Q: How does a binder grip a surface where acidic side chains, which prefer water, lie among exposed hydrophobic ones? That is the problem at this site on the regulatory protein RecX from Pseudoalteromonas.

The target sequence is: MDEALQKKLKNYVLWLLGHQEYSRRELAQKLQQKEATPEFIEALLDWCEEHNFINEQRYIEGFVRRHIAKKHGLKRIQSEAMGKRIDRTLLESVIESFEIDWFELAQDAYLKKYSNSQDDFDHKEKAKRVRYLMYRGFSYEQIDFAMQAQ

The starting nanobody is: QVQLVESGGGLVQAGGSLRLSCAASGSTSSLGAMGWYRQAPGKQRELVAAILVFGRTKYADSVKGRFTISRGNAKNTVYLQMNSLSVEDTAVYYCAARDRDNAFYGYNEEGMAYWGQGTQVTVSS

In silico complex, binder last:
Amino acid sequence: MDEALQKKLKNYVLWLLGHQEYSRRELAQKLQQKEATPEFIEALLDWCEEHNFINEQRYIEGFVRRHIAKKHGLKRIQSEAMGKRIDRTLLESVIESFEIDWFELAQDAYLKKYSNSQDDFDHKEKAKRVRYLMYRGFSYEQIDFAMQAQ
Amino acid sequence: QVQLVESGGGLVQAGGSLRLSCAASGSTSSLGAMGWYRQAPGKQRELVAAILVFGRTKYADSVKGRFTISRGNAKNTVYLQMNSLSVEDTAVYYCAARDRDNAFYGYNEEGMAYWGQGTQVTVSS
Repeated sequence: MDEALQKKLKNYVLWLLGHQEYSRRELAQKLQQKEATPEFIEALLDWCEEHNFINEQRYIEGFVRRHIAKKHGLKRIQSEAMGKRIDRTLLESVIESFEIDWFELAQDAYLKKYSNSQDDFDHKEKAKRVRYLMYRGFSYEQIDFAMQAQ
Repeated sequence: QVQLVESGGGLVQAGGSLRLSCAASGSTSSLGAMGWYRQAPGKQRELVAAILVFGRTKYADSVKGRFTISRGNAKNTVYLQMNSLSVEDTAVYYCAARDRDNAFYGYNEEGMAYWGQGTQVTVSS
């Protein structure tokens, strides 16, 4: 690769990192789309890691924080992480380190969706609400707790 | 808009027991986890015990088996039963509470938004 292209790609990556966290995999894919050689990609990303411009644990921490902010349960977070090819062991370690209150989170998700629903509800409505919270990634125990707090 | 008021501190002989109470008032339906912290003279404040909304608890290693945290029936009061007290338990004890909608923090001190003024516990030999 010539020096002009190398400079452009380095500036491109620094511009991306100025806006958000990226995984090494995500940046590698973006550089491949710009026709960077594999040798240049590895060298540039090693440089980014050395300078702490990328950090896999920090990326996963931000990923988890964003999902908790959306009130997603553990199963949803694990599913989304698989789609991003996040390392399962590192994800589990990061999640454990936060000591997240999943039961409270399920209740918060339920109340956010159904806070203005004051009427008694039949079996069909109950099933609909359970499916909603299952889709958000909560366990049956967490859903039972969330709905009883009424 | 939550106020925490501790009570039950005082002087007790080593081997004795005390029960601390923390009453929350105001917008208490907005509370998540609650807990007890302590600070001895010249030391940093440390977690003693915490309790989540559904009742799961966490204890510092130094108090496991001797101290028990519990919630009152109304969930806006927490208690700390302290048994087998020793001189090393002498400290100011603080009640703390976290807002709901901050489940990310779980038990963590960083998430505690409300603090009581503290109650002195003194254990004499």

A: It has to cover the greasy parts without stranding the charges. All structures and binding effects here are computed, with no experimental test. Numbering runs sequentially along each chain, not by an antibody scheme, and substitutions are always in the nanobody.

Q: True or false: p.Gly106Arg, in CDR3, would outperform the starting design.

A: True, it is predicted to bind better and becomes the current lead. Glycine only grazes RecX Glu99 and Asp101. Arginine rests against RecX Phe98 and hydrogen-bonds to the backbone there and at Ser97, which seemingly outweighs the nearby positive charge of RecX Arg65.

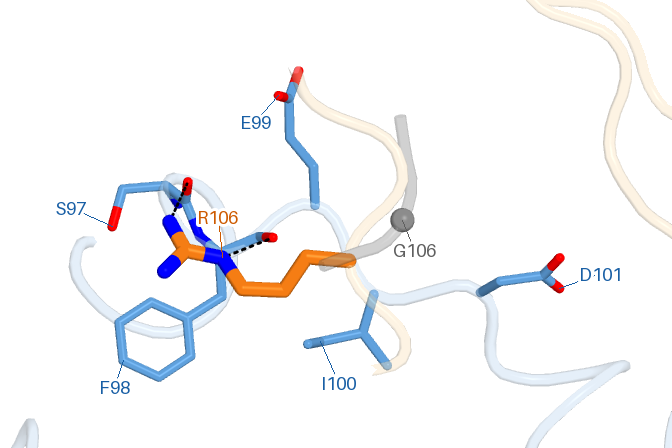
Position 106 in p.Gly106Arg, old residue gray and new orange, with RecX Ser97 through Asp101 in blue. Throughout, dashed lines are the polar contacts of just the one model drawn; the text goes by what most predictions agree on, which may be fewer bonds.

Q: Does p.Tyr105Ile, next door, improve binding?

A: No, predicted binding is worse. Tyrosine lies against RecX Ile68, Glu104, Leu105 and Asp108, hydrogen-bonds to that aspartate, and pairs backbones with RecX Asp101. The isoleucine variant has no reliable pose, so its contacts are unknown.

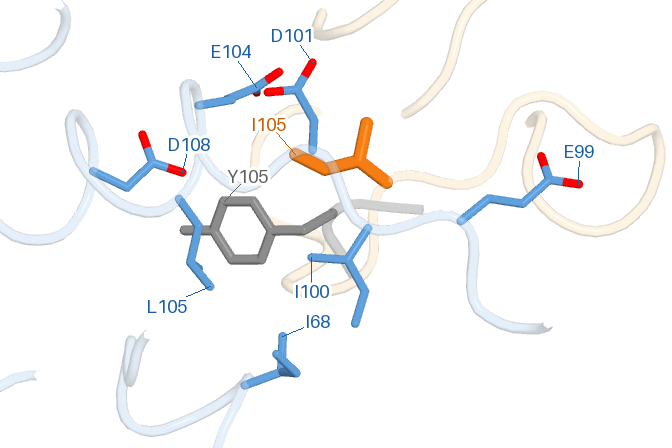
The p.Tyr105Ile substitution with RecX Ile68, Glu104, Leu105 and Asp108.

Q: After p.Tyr105Thr instead, how well does it bind?

A: Probably far less well than the current lead, and its modelled placement is uncertain. Threonine has a hydroxyl but is presumably too short to span the surface tyrosine covers.

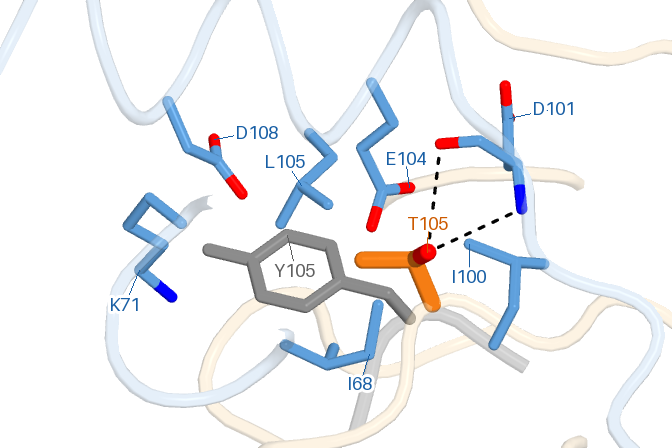
The p.Tyr105Thr substitution with RecX Ile68, Lys71, Leu105 and Asp108.

Q: True or false: p.Tyr107Ile, in CDR3, would beat the current lead.

A: False, they are predicted to tie, so tyrosine stays. Isoleucine keeps the packing and backbone hydrogen bond with RecX Glu99 but loses touch with RecX Ile100 and Asp101. Nanobody Val53 also loses contacts, while nanobody Lys58 gains a salt bridge to RecX Glu99, possibly compensating.

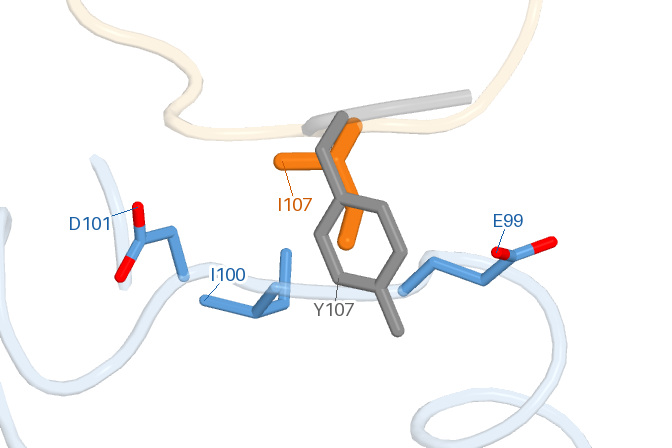
The p.Tyr107Ile substitution beside RecX Glu99, Ile100 and Asp101.

Q: Does p.Arg98Tyr, earlier in CDR3, help?

A: No, it is expected to bind worse. Arginine forms a salt bridge with RecX Glu104, which neutral tyrosine cannot do. That may explain the loss, though the variant gives no trustworthy pose.

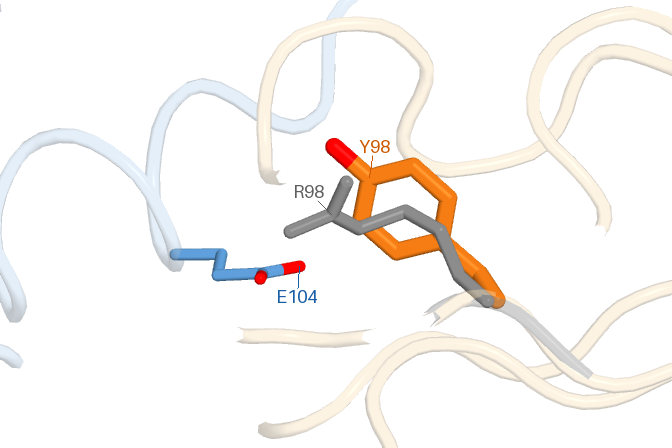
The p.Arg98Tyr variant laid onto the earlier design's pose, with RecX Glu104.

Q: After p.Ser29Phe in CDR1, with p.Val53Ile and p.Phe54Ser in CDR2, how does it bind?

A: Far better, by prediction, and all three enter the current lead. Position 29 makes no stable contact before or after. Ile53 keeps valine's packing against RecX Glu104 and Phe145 but lacks its backbone hydrogen bond to RecX Asp101. Ser54 still meets RecX Phe103 and Phe145, though no longer Glu141. These contacts don't explain the gain, and this variant alone cannot apportion credit.

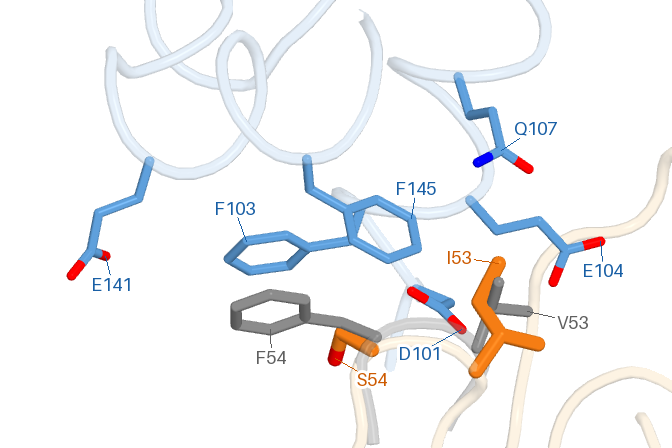
The p.Val53Ile and p.Phe54Ser substitutions with RecX Phe103, Glu104, Glu141 and Phe145.

Q: True or false: p.Tyr105Arg would outperform the current lead.

A: False, it is predicted to fall far short. Arginine forms salt bridges with RecX Glu104 and Asp108, but loses tyrosine's contact with RecX Ile68 and approaches the target's positive Lys71. Charge pairing apparently cannot replace the ring's fit.

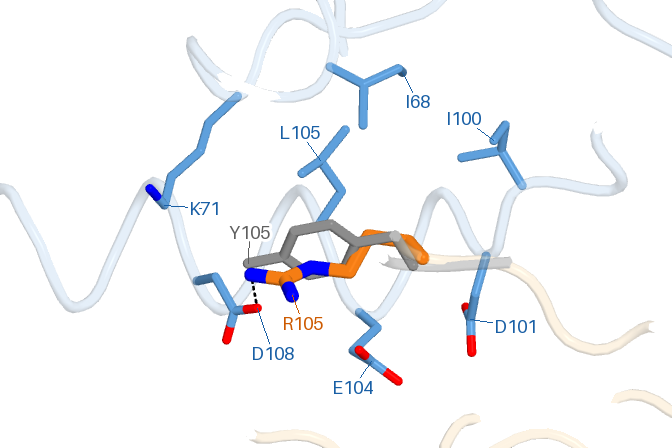
The p.Tyr105Arg substitution with RecX Ile68, Lys71, Glu104 and Asp108.

Q: Does p.Leu52Gln, in CDR2, strengthen binding?

A: No, computed binding stays about the same, and leucine remains. Both residues sit against RecX Asp101. Glutamine adds a hydrogen bond to it, and nanobody Phe104 gains contacts too. The new bond may merely replace one with water.

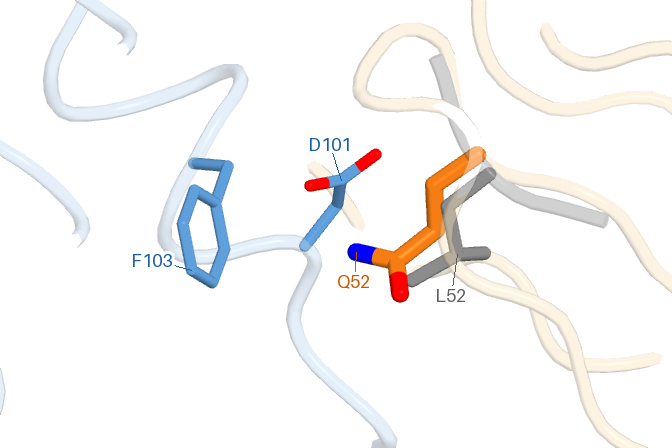
The p.Leu52Gln substitution beside RecX Asp101 and Phe103.

Q: After p.Ser54Met, p.Tyr105Ile and p.Asn108Glu together, how does it fare?

A: Probably far worse, with no dependable modelled pose. In the current lead, Ser54 meets two RecX phenylalanines, Tyr105 makes its broad contact, and Asn108 hydrogen-bonds to the RecX Ser97 backbone while touching RecX Glu99, which might repel a glutamate. Isoleucine at 105 is already unfavorable alone, but each substitution's share here is unknown.

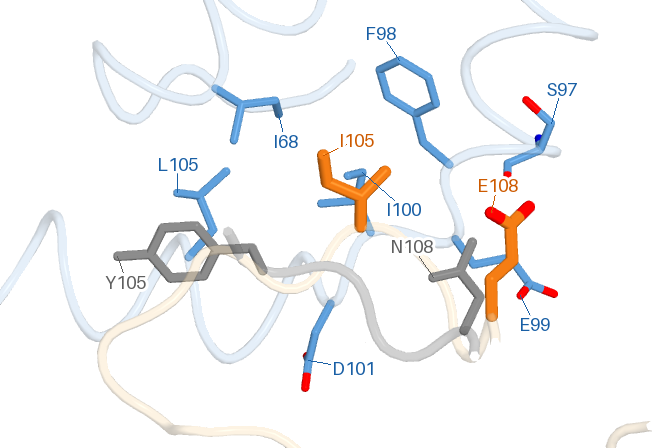
The p.Tyr105Ile and p.Asn108Glu substitutions laid onto the earlier design's pose, with RecX Ile68, Ser97, Glu99 and Leu105.

Q: True or false: combining p.Ile53Val, p.Arg98Ala and p.Arg106Gly would beat the current lead.

A: False, predicted binding is far weaker. Val53 regains its backbone bond to RecX Asp101 but leaves RecX Phe145. Ala98 loses the salt bridge to RecX Glu104, and Gly106 gives up arginine's hold on RecX Phe98. Losing the arginines plausibly hurts, in line with the single substitutions at those positions.

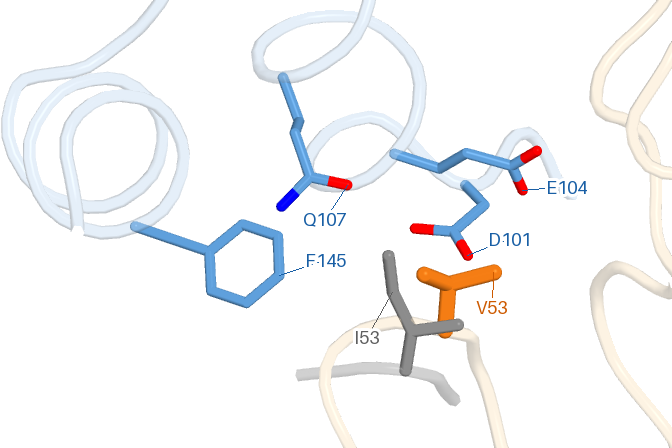
The p.Ile53Val substitution with RecX Asp101, Glu104, Gln107 and Phe145.

Q: Does p.Arg56Ile, in CDR2, make it bind better?

A: No, modelled binding is about level, so arginine stays. Isoleucine preserves the contact with RecX Phe103 and drops the salt bridge to RecX Glu141, suggesting that this bridge adds little.

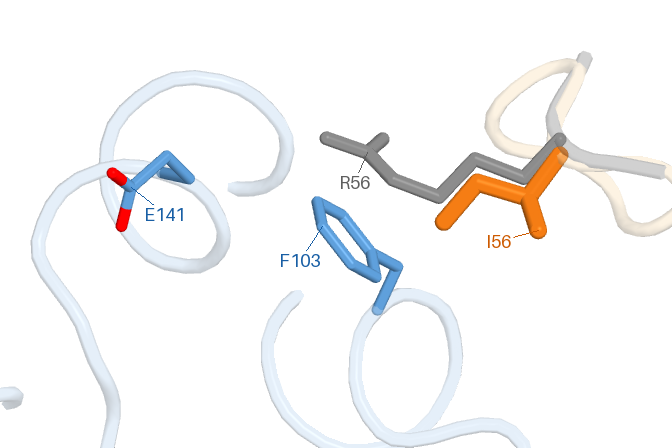
The p.Arg56Ile substitution beside RecX Phe103 and Glu141.

Q: After p.Tyr105Trp, how well does it bind?

A: Far less well, the prediction says. Of tyrosine's partners, tryptophan keeps only RecX Ile68, losing the hydrogen bonds to RecX Asp101 and Asp108. Nanobody Asn108 also loses its bond to RecX Ser97. The larger ring probably cannot settle into the same space.

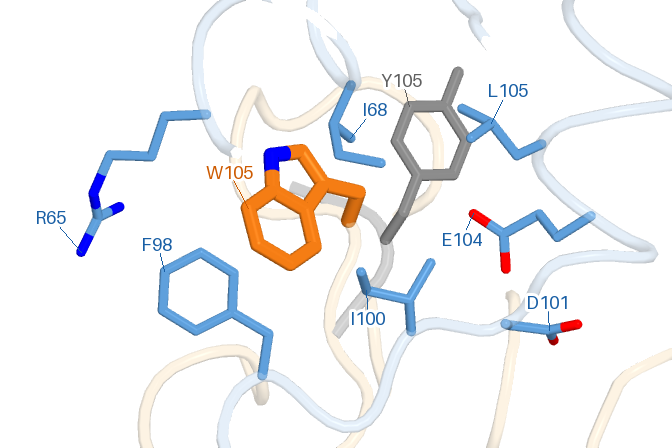
The p.Tyr105Trp substitution with RecX Ile68, Asp101, Glu104 and Leu105.

Q: True or false: p.Arg106Ile would outperform the current lead.

A: False, it is expected to underperform. The pose shifts, and arginine's contacts with RecX Phe98 give way to packing against RecX Glu99 and Asp101 and a backbone bond with the former. Nanobody Phe104 gains contacts, but nanobody Tyr105 loses its backbone bond and its contact with RecX Glu104. Arginine may help keep the loop aligned.

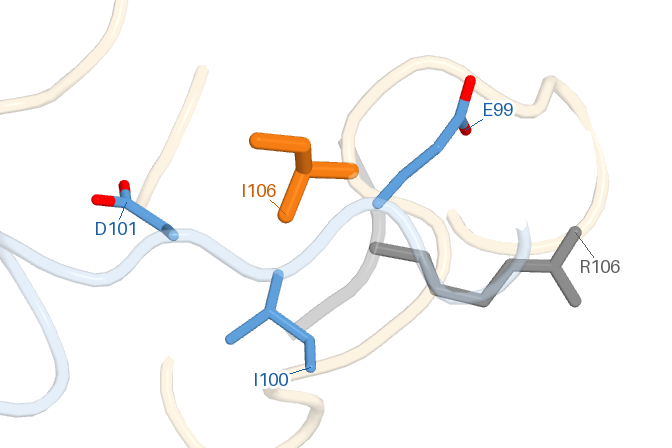
The p.Arg106Ile substitution, with the old binder laid onto the new pose, beside RecX Glu99, Ile100 and Asp101.

Q: Does p.Ser54Phe, restoring the starting residue, improve binding?

A: No, predicted binding drops sharply. Both residues touch RecX Phe103 and Phe145, so the contacts offer no explanation. This variant does isolate position 54, suggesting that serine contributes to the earlier gain from three substitutions.

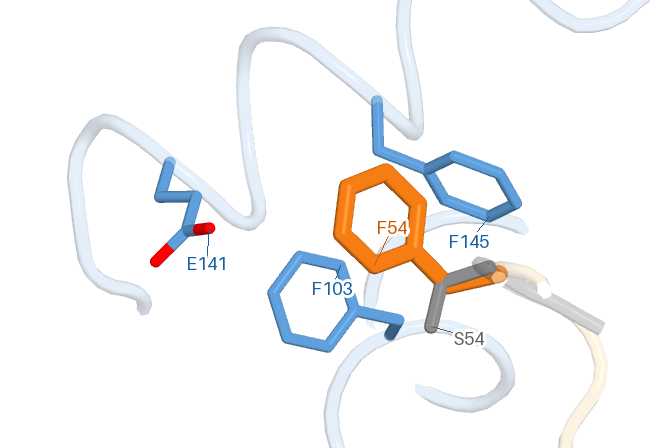
The p.Ser54Phe substitution with RecX Phe103, Glu141 and Phe145.

Q: After p.Phe104Asp, in CDR3, how does it bind?

A: Better, by prediction, and it becomes the current lead. Either residue only brushes RecX Ile68. Elsewhere, nanobody Lys58 gains packing against RecX Glu99 and nanobody Asn108 against RecX Phe98, while nanobody Arg106 loses its hydrogen bond. Aspartate may suit a largely unengaged position, but the contacts don't establish why.

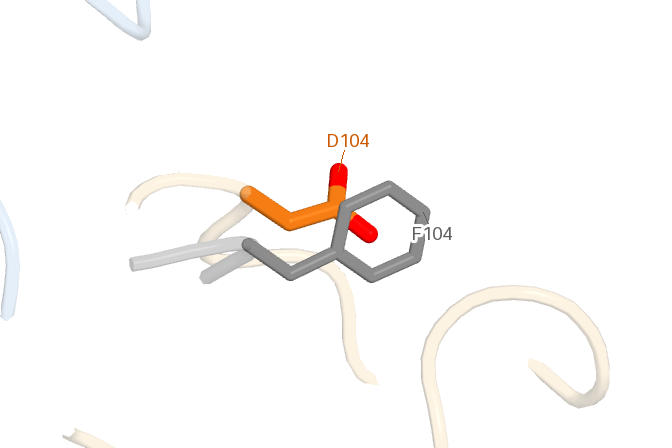
The p.Phe104Asp substitution, with no RecX residue close enough to draw.

Q: True or false: p.Lys58Asp, in CDR2, would beat the current lead.

A: False, a tie is predicted, and lysine stays. Its salt bridge and packing with RecX Glu99 are replaced by two neighboring negative charges. Water may screen this pair enough that the reversal matters little.

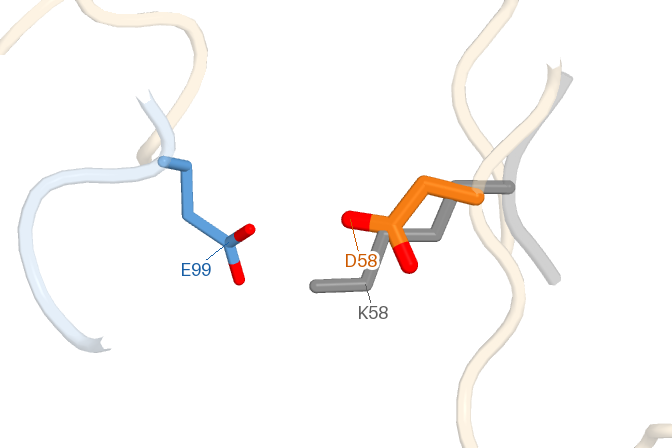
The p.Lys58Asp substitution beside RecX Glu99.

Q: Which design ranks best overall?

A: The one carrying p.Ser29Phe, p.Val53Ile, p.Phe54Ser, p.Phe104Asp and p.Gly106Arg. It is predicted to bind far better than the start, with a confidently modelled interface.

Its sequence is: QVQLVESGGGLVQAGGSLRLSCAASGSTFSLGAMGWYRQAPGKQRELVAAILISGRTKYADSVKGRFTISRGNAKNTVYLQMNSLSVEDTAVYYCAARDRDNADYRYNEEGMAYWGQGTQVTVSS

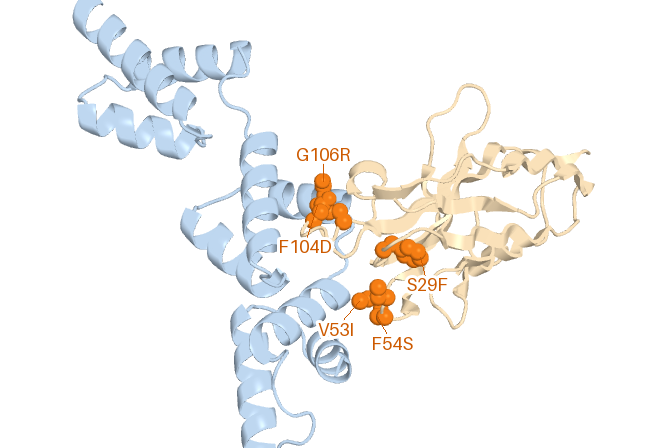
The whole final complex, RecX pale blue and nanobody pale orange, with side chains that differ from the start as orange spheres.

Q: What does this target want from a binder?

A: The predictions favor an interface carried by CDR3. They prefer tyrosine at 105, reaching from RecX Ile68 to Asp108, arginine at 98 to pair with RecX Glu104, and arginine at 106 against RecX Phe98. Nanobody Arg100 also bridges to RecX Glu104 and Asp108, though no variant probes it. Serine is favored over phenylalanine at 54, even facing aromatic residues, and aspartate over phenylalanine at 104. Positions 52, 56, 58 and 107 each tolerate the one alternative tried.

The predictions argue against shrinking, enlarging or charging nanobody Tyr105, and against giving up Arg98 or Arg106. Although the site is acidic, they favor a salt bridge only in some places, and not at the cost of that tyrosine's fit.